# Reading a nanobody interface with YlaN, side chain by side chain

The starting design was a 115-residue nanobody directed at the UPF0358 protein YlaN, and the modelling could not settle on how it sat against that target.

Target sequence: MASEMIVDHRQKAFELLKVDAEKILKLIRVQMDNLTMPQCPLYEEVLDTQMFGLSREIDFAVRLGLVDEKDGKDLLYTLERELSALHDAFTAK

Starting nanobody: QVQLVESGGGLVQAGGSLRLSCAASGFAVIFDSMYWYRQAPGKEREWVAAIQGGSDDTEYADSVKGRFTISRDNAKNTVYLQMNSLKPEDTAVYYCYVDKGGEYWGQGTQVTVSA

Residues are numbered sequentially along each chain, without an antibody numbering scheme. Every structure and every effect on binding described here came from computation, with no experimental measurement. In each round, a script made substitutions in the best design so far, called the reference, and the variant was compared with it.

## The three binding loops

Round 1 evaluated G54->N/D99->E, and the predicted effect on binding was favorable. The nanobody now had a defined position. Its N54, in CDR2, lay against the target's D74 and L75 and hydrogen-bonded to T78, while its E99, in CDR3, only grazed target Q11. The amide seemed the likelier contributor, although the two substitutions came together. Both were carried forward.

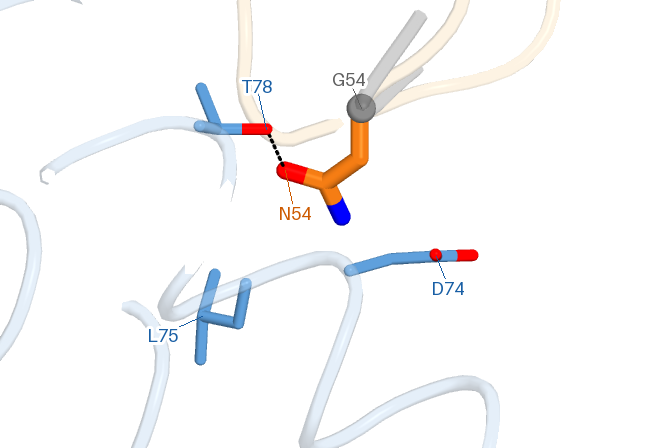
G54->N beside target D74, L75 and T78, with the old side chain in gray, the new one in orange and target residues in blue. Here and below, any dashes link polar atoms that lie close in one sampled model; the discussion ignores those that don't recur across predictions.

In round 2, F31->N/D32->E was predicted to reduce affinity sharply, and no reliable pose remained. The binder's F31, in CDR1, had nestled among target K18, A21, E22, L25, L75, T78 and L79, a largely greasy site that a small amide would fill poorly. Its neighbor D32 had formed a salt bridge with target K18 but sat close to the acidic E15 and E22, and glutamate kept that negative charge.

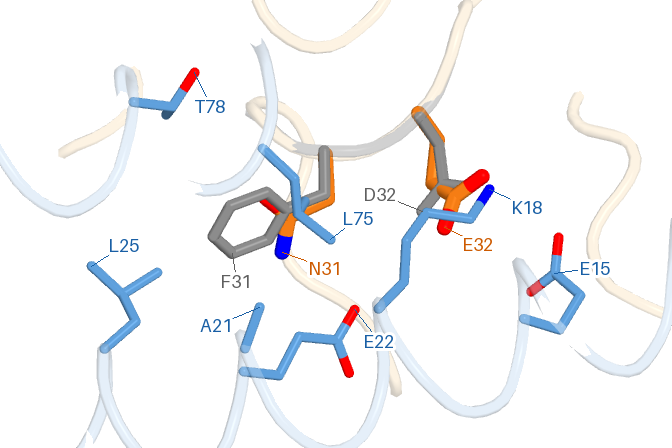
F31->N/D32->E laid onto the earlier pose, with target K18, A21, E22, L25 and L75.

For D32->N/Q52->K, in round 3, predicted affinity was greatly improved. The binder's N32 traded the salt bridge for a hydrogen bond to target K18 and no longer set a negative charge beside E15 and E22. In CDR2, Q52 had made no lasting contact, and K52 merely came near the target's like-charged K70. Relief of repulsion at 32 was therefore the more plausible explanation. This variant became the reference.

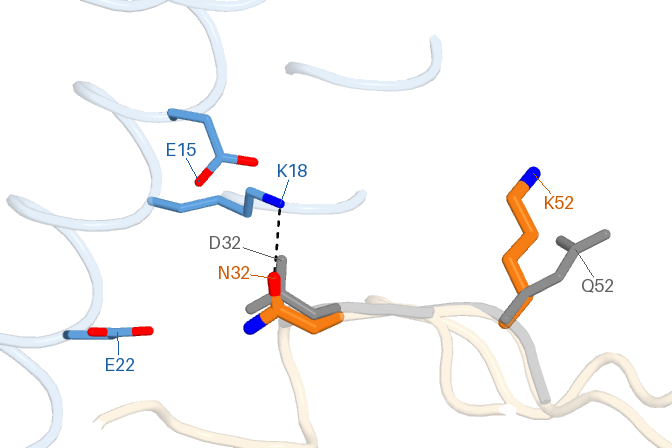
D32->N/Q52->K, shown with target E15, K18 and E22.

## CDR1 and CDR2 against the helices

Round 4 brought A28->G/F31->W, which greatly weakened predicted affinity and left the placement uncertain. The binder's A28 had rested on target E22 and hydrogen-bonded to it through the backbone. Glycine may have loosened the loop, or tryptophan may have been too bulky for the site that held phenylalanine.

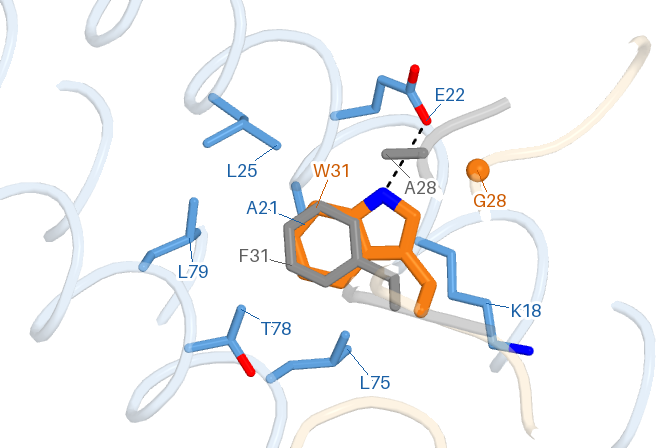
F31->W/A28->G, shown with target K18, A21, E22, L25, L75, T78 and L79.

The I30->R/N54->L form of round 5 was expected to grip the target far less tightly, and it had no dependable pose. The binder's I30 had leaned on target T78 and E82, and arginine replaced this compact hydrocarbon with a long, charged chain. Leucine at 54, meanwhile, could not supply the side-chain hydrogen bond to T78.

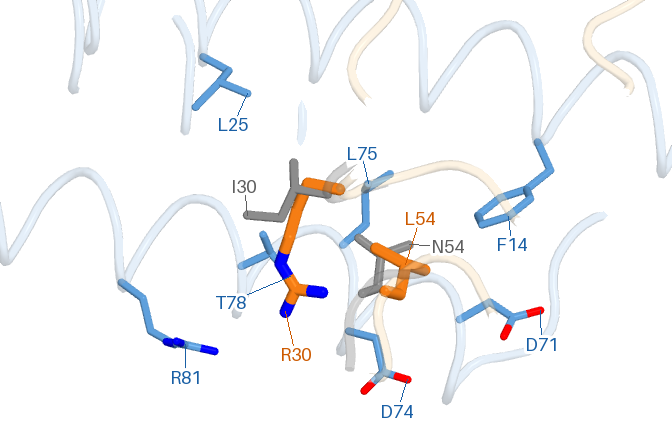
N54->L/I30->R near target F14, L25, D74, L75, T78 and R81.

Round 6 tested F27->L/N54->A, and the computed verdict was strongly unfavorable, with no clear docking position. Alanine removed the amide that had reached target T78. The binder's F27 had only brushed E22, so any cost there may have come from altering the shape of CDR1.

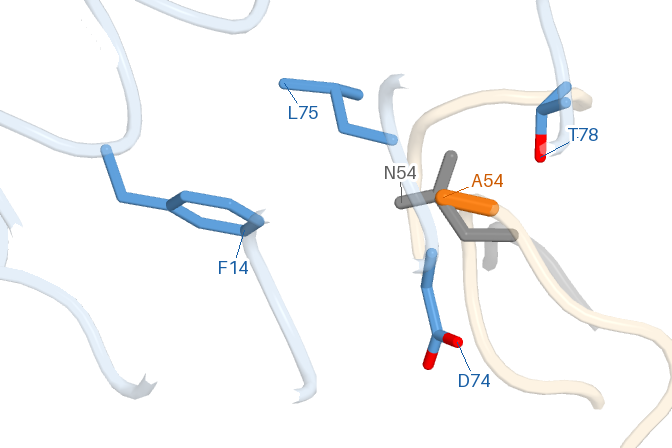
N54->A beside target F14, D74, L75 and T78.

In round 7, N54->G/E99->D was predicted to reduce affinity. This undid round 1 in the newer background. The binder's G54 lost the hydrogen bond and kept only faint contact with target D74 and T78, while D99 skimmed Q11 and E15, where E99 had held no steady contact. The pattern again pointed to N54 without isolating it.

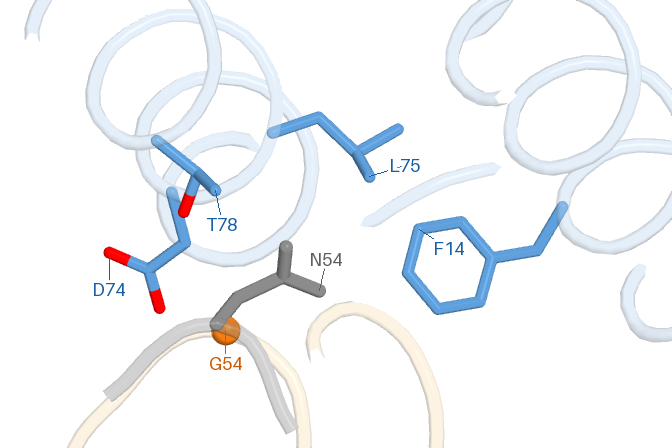
N54->G beside target F14, D74, L75 and T78.

With F27->L/N54->H, in round 8, predicted affinity was severely compromised and the pose became unreliable. Histidine can form hydrogen bonds, but its ring may not have fitted against target D74, L75 and T78 as the amide had. Since round 6 also contained L27, that substitution could have contributed to both results.

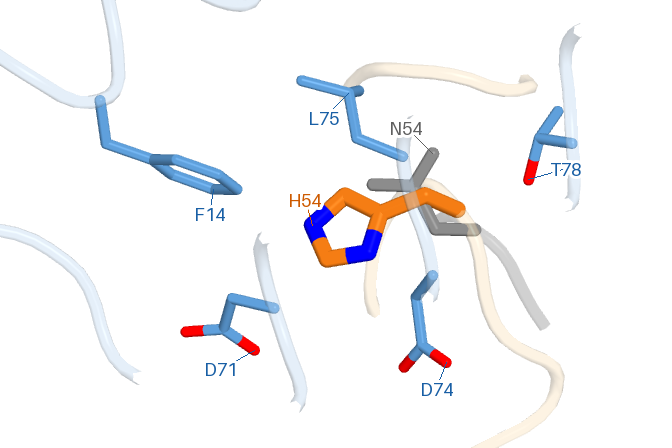
N54->H with target F14, D71, D74, L75 and T78.

Round 9 introduced A28->L/N54->P, which weakened predicted affinity. The binder's L28 kept alanine's contacts with target E22, and P54 still met D74 and L75, now bonding to T78 through the backbone. Binder I30 even gained contact with target L25, and binder D56 formed a salt bridge with R81. These contacts did not explain the decline.

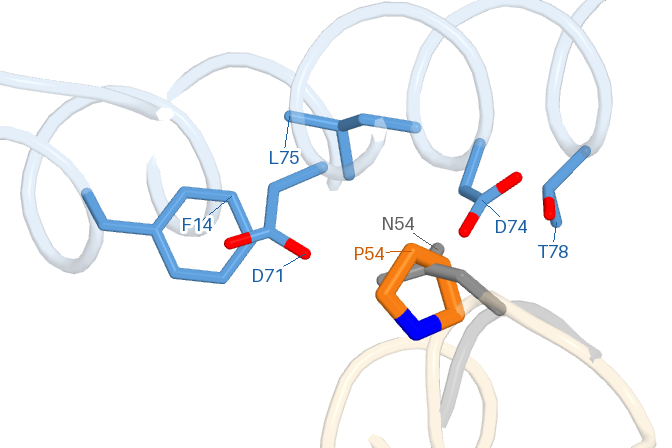
N54->P with target F14, D71, D74, L75 and T78.

The I30->L/G101->A form of round 10 was expected to grip about as tightly as the reference. The binder's L30 added target L25 to the existing contacts with T78 and E82, and N54 switched to a backbone hydrogen bond with T78. In CDR3, A101 only grazed target E15, as glycine had. These modest substitutions appeared to be tolerated, but the reference stayed as it was.

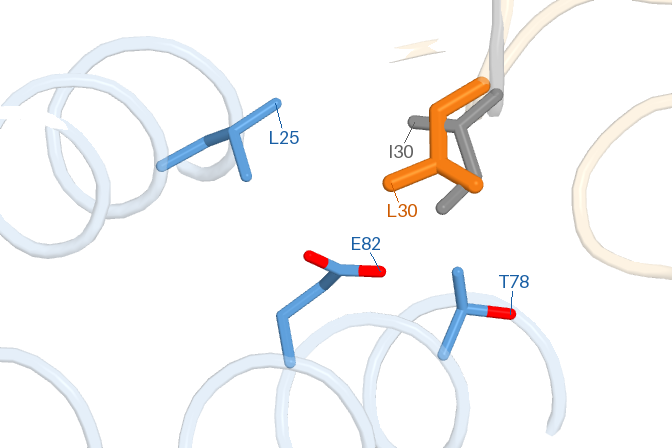
I30->L beside target L25, T78 and E82.

Round 11 evaluated A28->Q/N54->L, and the prediction was unfavorable. The binder's Q28 kept its hold on target E22, reached L25 and hydrogen-bonded to R29. L54 added target F14 to its contacts with D74 and L75 but made no hydrogen bond to T78. Broader packing may not have repaid the loss of that polar link.

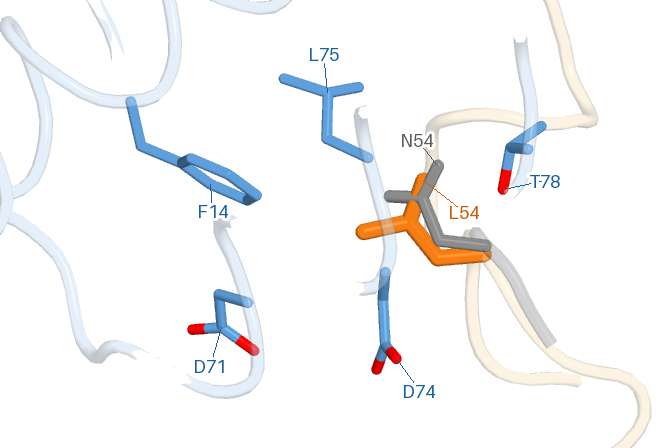
N54->L with target F14, D71, D74, L75 and T78.

In round 12, I30->P/N54->L was predicted to lower affinity. L54 sat as in the previous round, while P30 made only glancing contact with target R29 and T78. Binder F31 exchanged its packing against K18 for a backbone hydrogen bond, and framework residues N74 and N77 bonded to target E82 and R29, respectively. Because L54 had now twice allowed a defined pose, R30 looked the likelier source of the disruption in round 5.

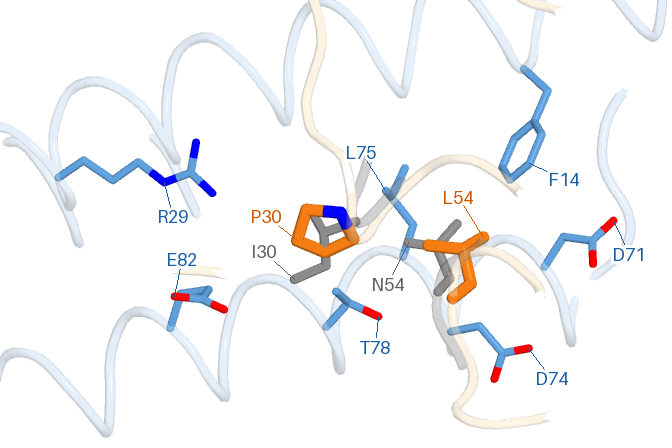
N54->L/I30->P near target F14, R29, D74, L75, T78 and E82.

For F31->D/N32->A, in round 13, predicted affinity was heavily compromised, and no convincing placement emerged. Aspartate put a negative charge where the binder's ring had met target leucines and E22, probably a poor match for both. Alanine also removed the side chain that had hydrogen-bonded to K18.

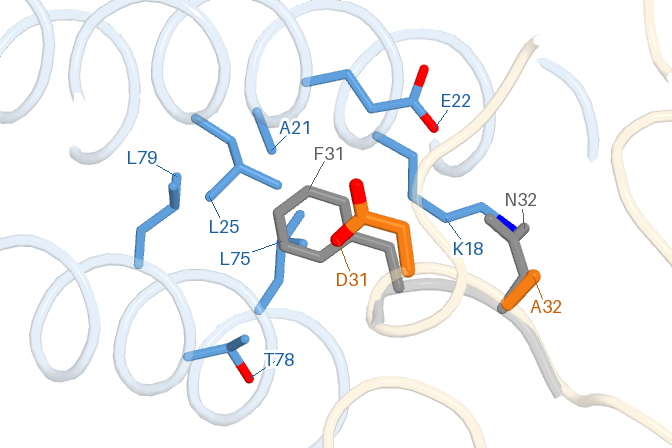
F31->D/N32->A laid onto the earlier pose, with target K18, A21, E22, L25, L75 and L79.

## CDR3 and the neighboring loops

Round 14 brought S33->D/G101->L, which improved predicted affinity. Where the binder's G101 had hardly reached target E15, leucine lay across Q11, K12 and E15, whose side chains all offer hydrocarbon stems beneath their polar tips. Binder K100 also settled against E15, although I30 lost contact with E82. Neither serine nor aspartate at 33 touched the target consistently, so leucine was the more likely cause. Both substitutions entered the reference.

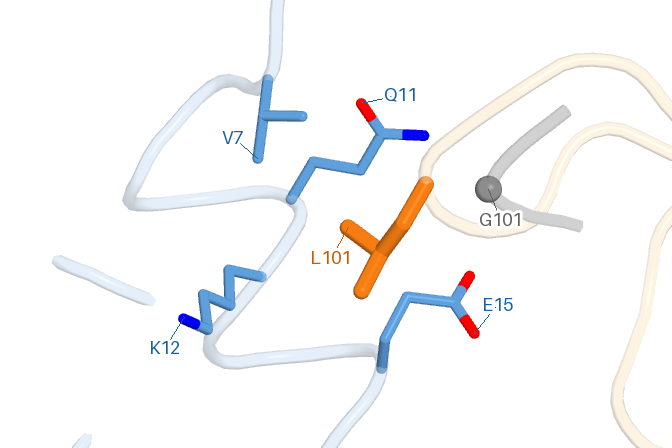
G101->L beside target V7, Q11, K12 and E15.

The N54->Y/K100->E form of round 15 was expected to hold the target much more loosely, and its pose was unresolved. The binder's K100 had formed a salt bridge with target E15, despite lying near the positive K18. Reversing its charge would set acid against acid, while tyrosine may have crowded the site at D74 and L75.

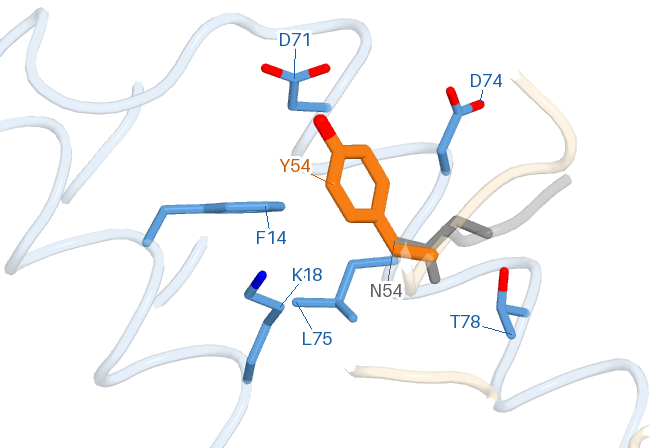
N54->Y with target F14, K18, D71, D74, L75 and T78.

Round 16 tested A28->N/N54->V, and the computed effect was strongly unfavorable. The binder's N28 reached target L25 and hydrogen-bonded to R29 but lost the backbone bond to E22. V54 still touched D74 and L75, without bonding to T78. Giving up the established bond in each loop may have outweighed the new contacts.

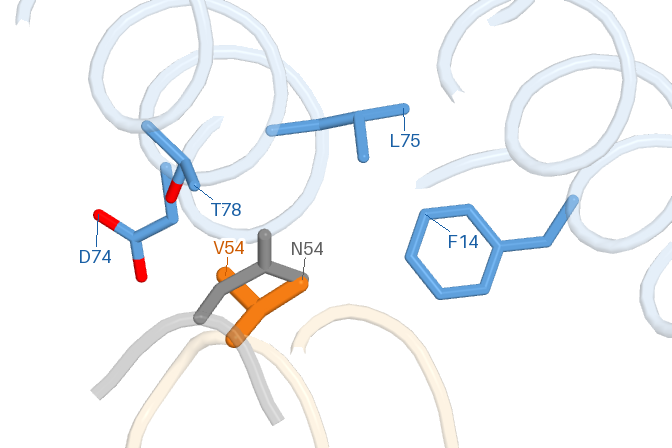
N54->V beside target F14, D74, L75 and T78.

In round 17, N32->A/E103->K was predicted to cut affinity sharply, leaving no trustworthy pose. Alanine again removed the binder's hydrogen bond to target K18, this time with F31 intact. That suggested a real role for the amide, though reversing the charge of binder E103, which had no steady target contact, could have acted indirectly.

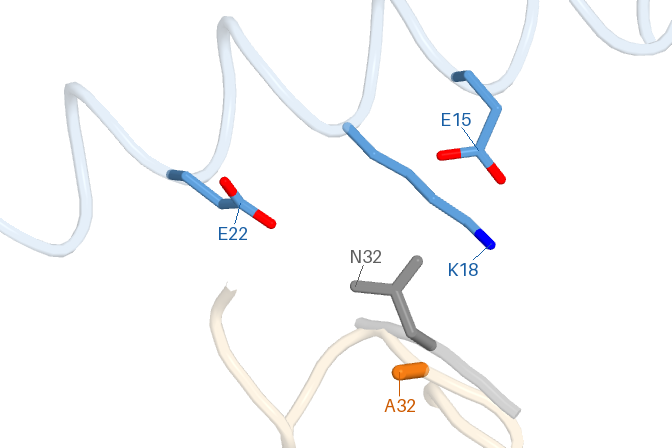
N32->A beside target E15, K18 and E22.

With F31->L/K100->N, in round 18, predicted affinity fell steeply. The binder's L31 still met target A21, E22, L25 and T78 but no longer reached K18, L75 or L79, suggesting that it underfilled the site. N100 lost the salt bridge to E15, and L101 came away from Q11 and K12. A new hydrogen bond from binder N32 to target E22 apparently could not compensate.

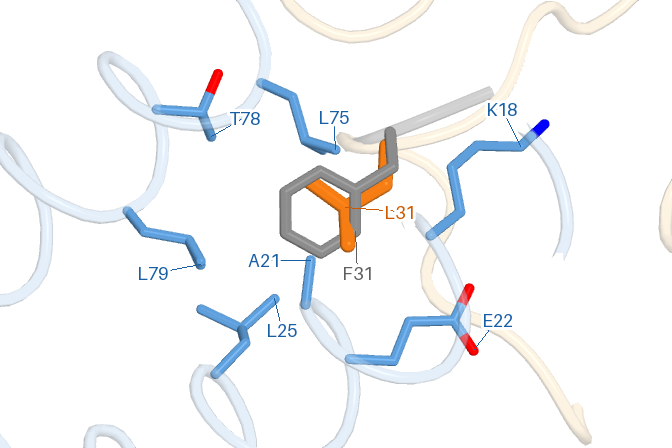
F31->L with target K18, A21, E22, L25, L75, T78 and L79.

Round 19 introduced F31->I/L101->R, which greatly weakened predicted affinity. The nanobody adopted a different pose, with I31 against target L76 and E80. Its R101 formed salt bridges with target E44, D48 and E80 and touched L83 and H87. Both substitutions removed side chains that had fitted the earlier site, and the new charge pairs did not seem to make up for them.

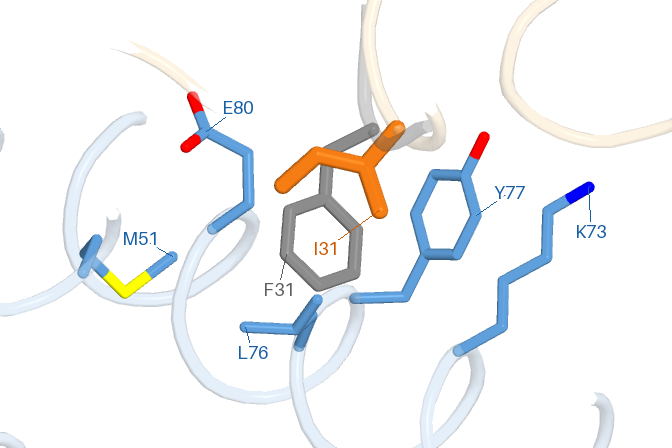
F31->I, with the earlier binder laid onto the variant's pose, near target M51, K73, L76, Y77 and E80.

## What the YlaN surface wants

The best design overall came from round 14 and carried D32->N/S33->D/Q52->K/G54->N/D99->E/G101->L. It had a confidently modelled interface and was predicted to bind far better than the start.

Final nanobody: QVQLVESGGGLVQAGGSLRLSCAASGFAVIFNDMYWYRQAPGKEREWVAAIKGNSDDTEYADSVKGRFTISRDNAKNTVYLQMNSLKPEDTAVYYCYVEKLGEYWGQGTQVTVSA

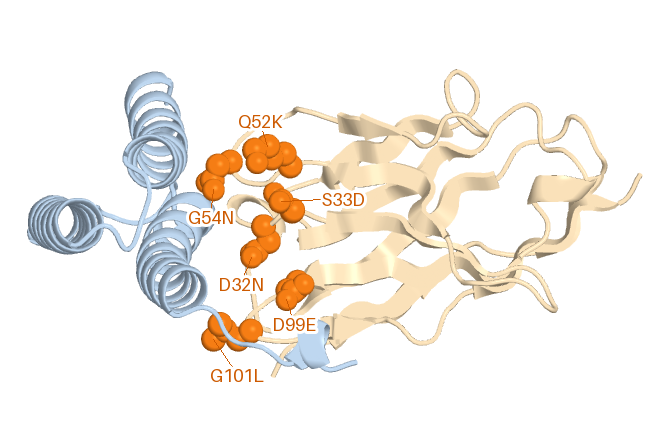
The whole final complex, with the target in pale blue, the binder in pale orange and side chains that differ from the start as orange spheres.

The predictions favored an interface centered on the binder's F31, seated between the target helix bearing K18, A21, E22 and L25 and the one bearing L75, T78 and L79. Around it, they favored a neutral amide at binder position 32 for target K18, and asparagine at 54 to lie against D74 and L75 while bonding to T78. Alanine sufficed at 28, where the backbone engaged target E22, and isoleucine or leucine suited 30. In CDR3, the preference was for lysine at 100 to pair with target E15 and leucine at 101 to cover Q11, K12 and E15.

The predictions argued against replacing F31 or N54, placing an acid at 32 or 100, trimming 32 to alanine, or putting arginine at 30 or 101. All substitutions were tested in pairs, so these individual preferences remain inferences. Extra contacts alone were a poor guide, since the favored design combined a well-fitted aromatic ring with polar groups that matched their immediate neighbors on the target.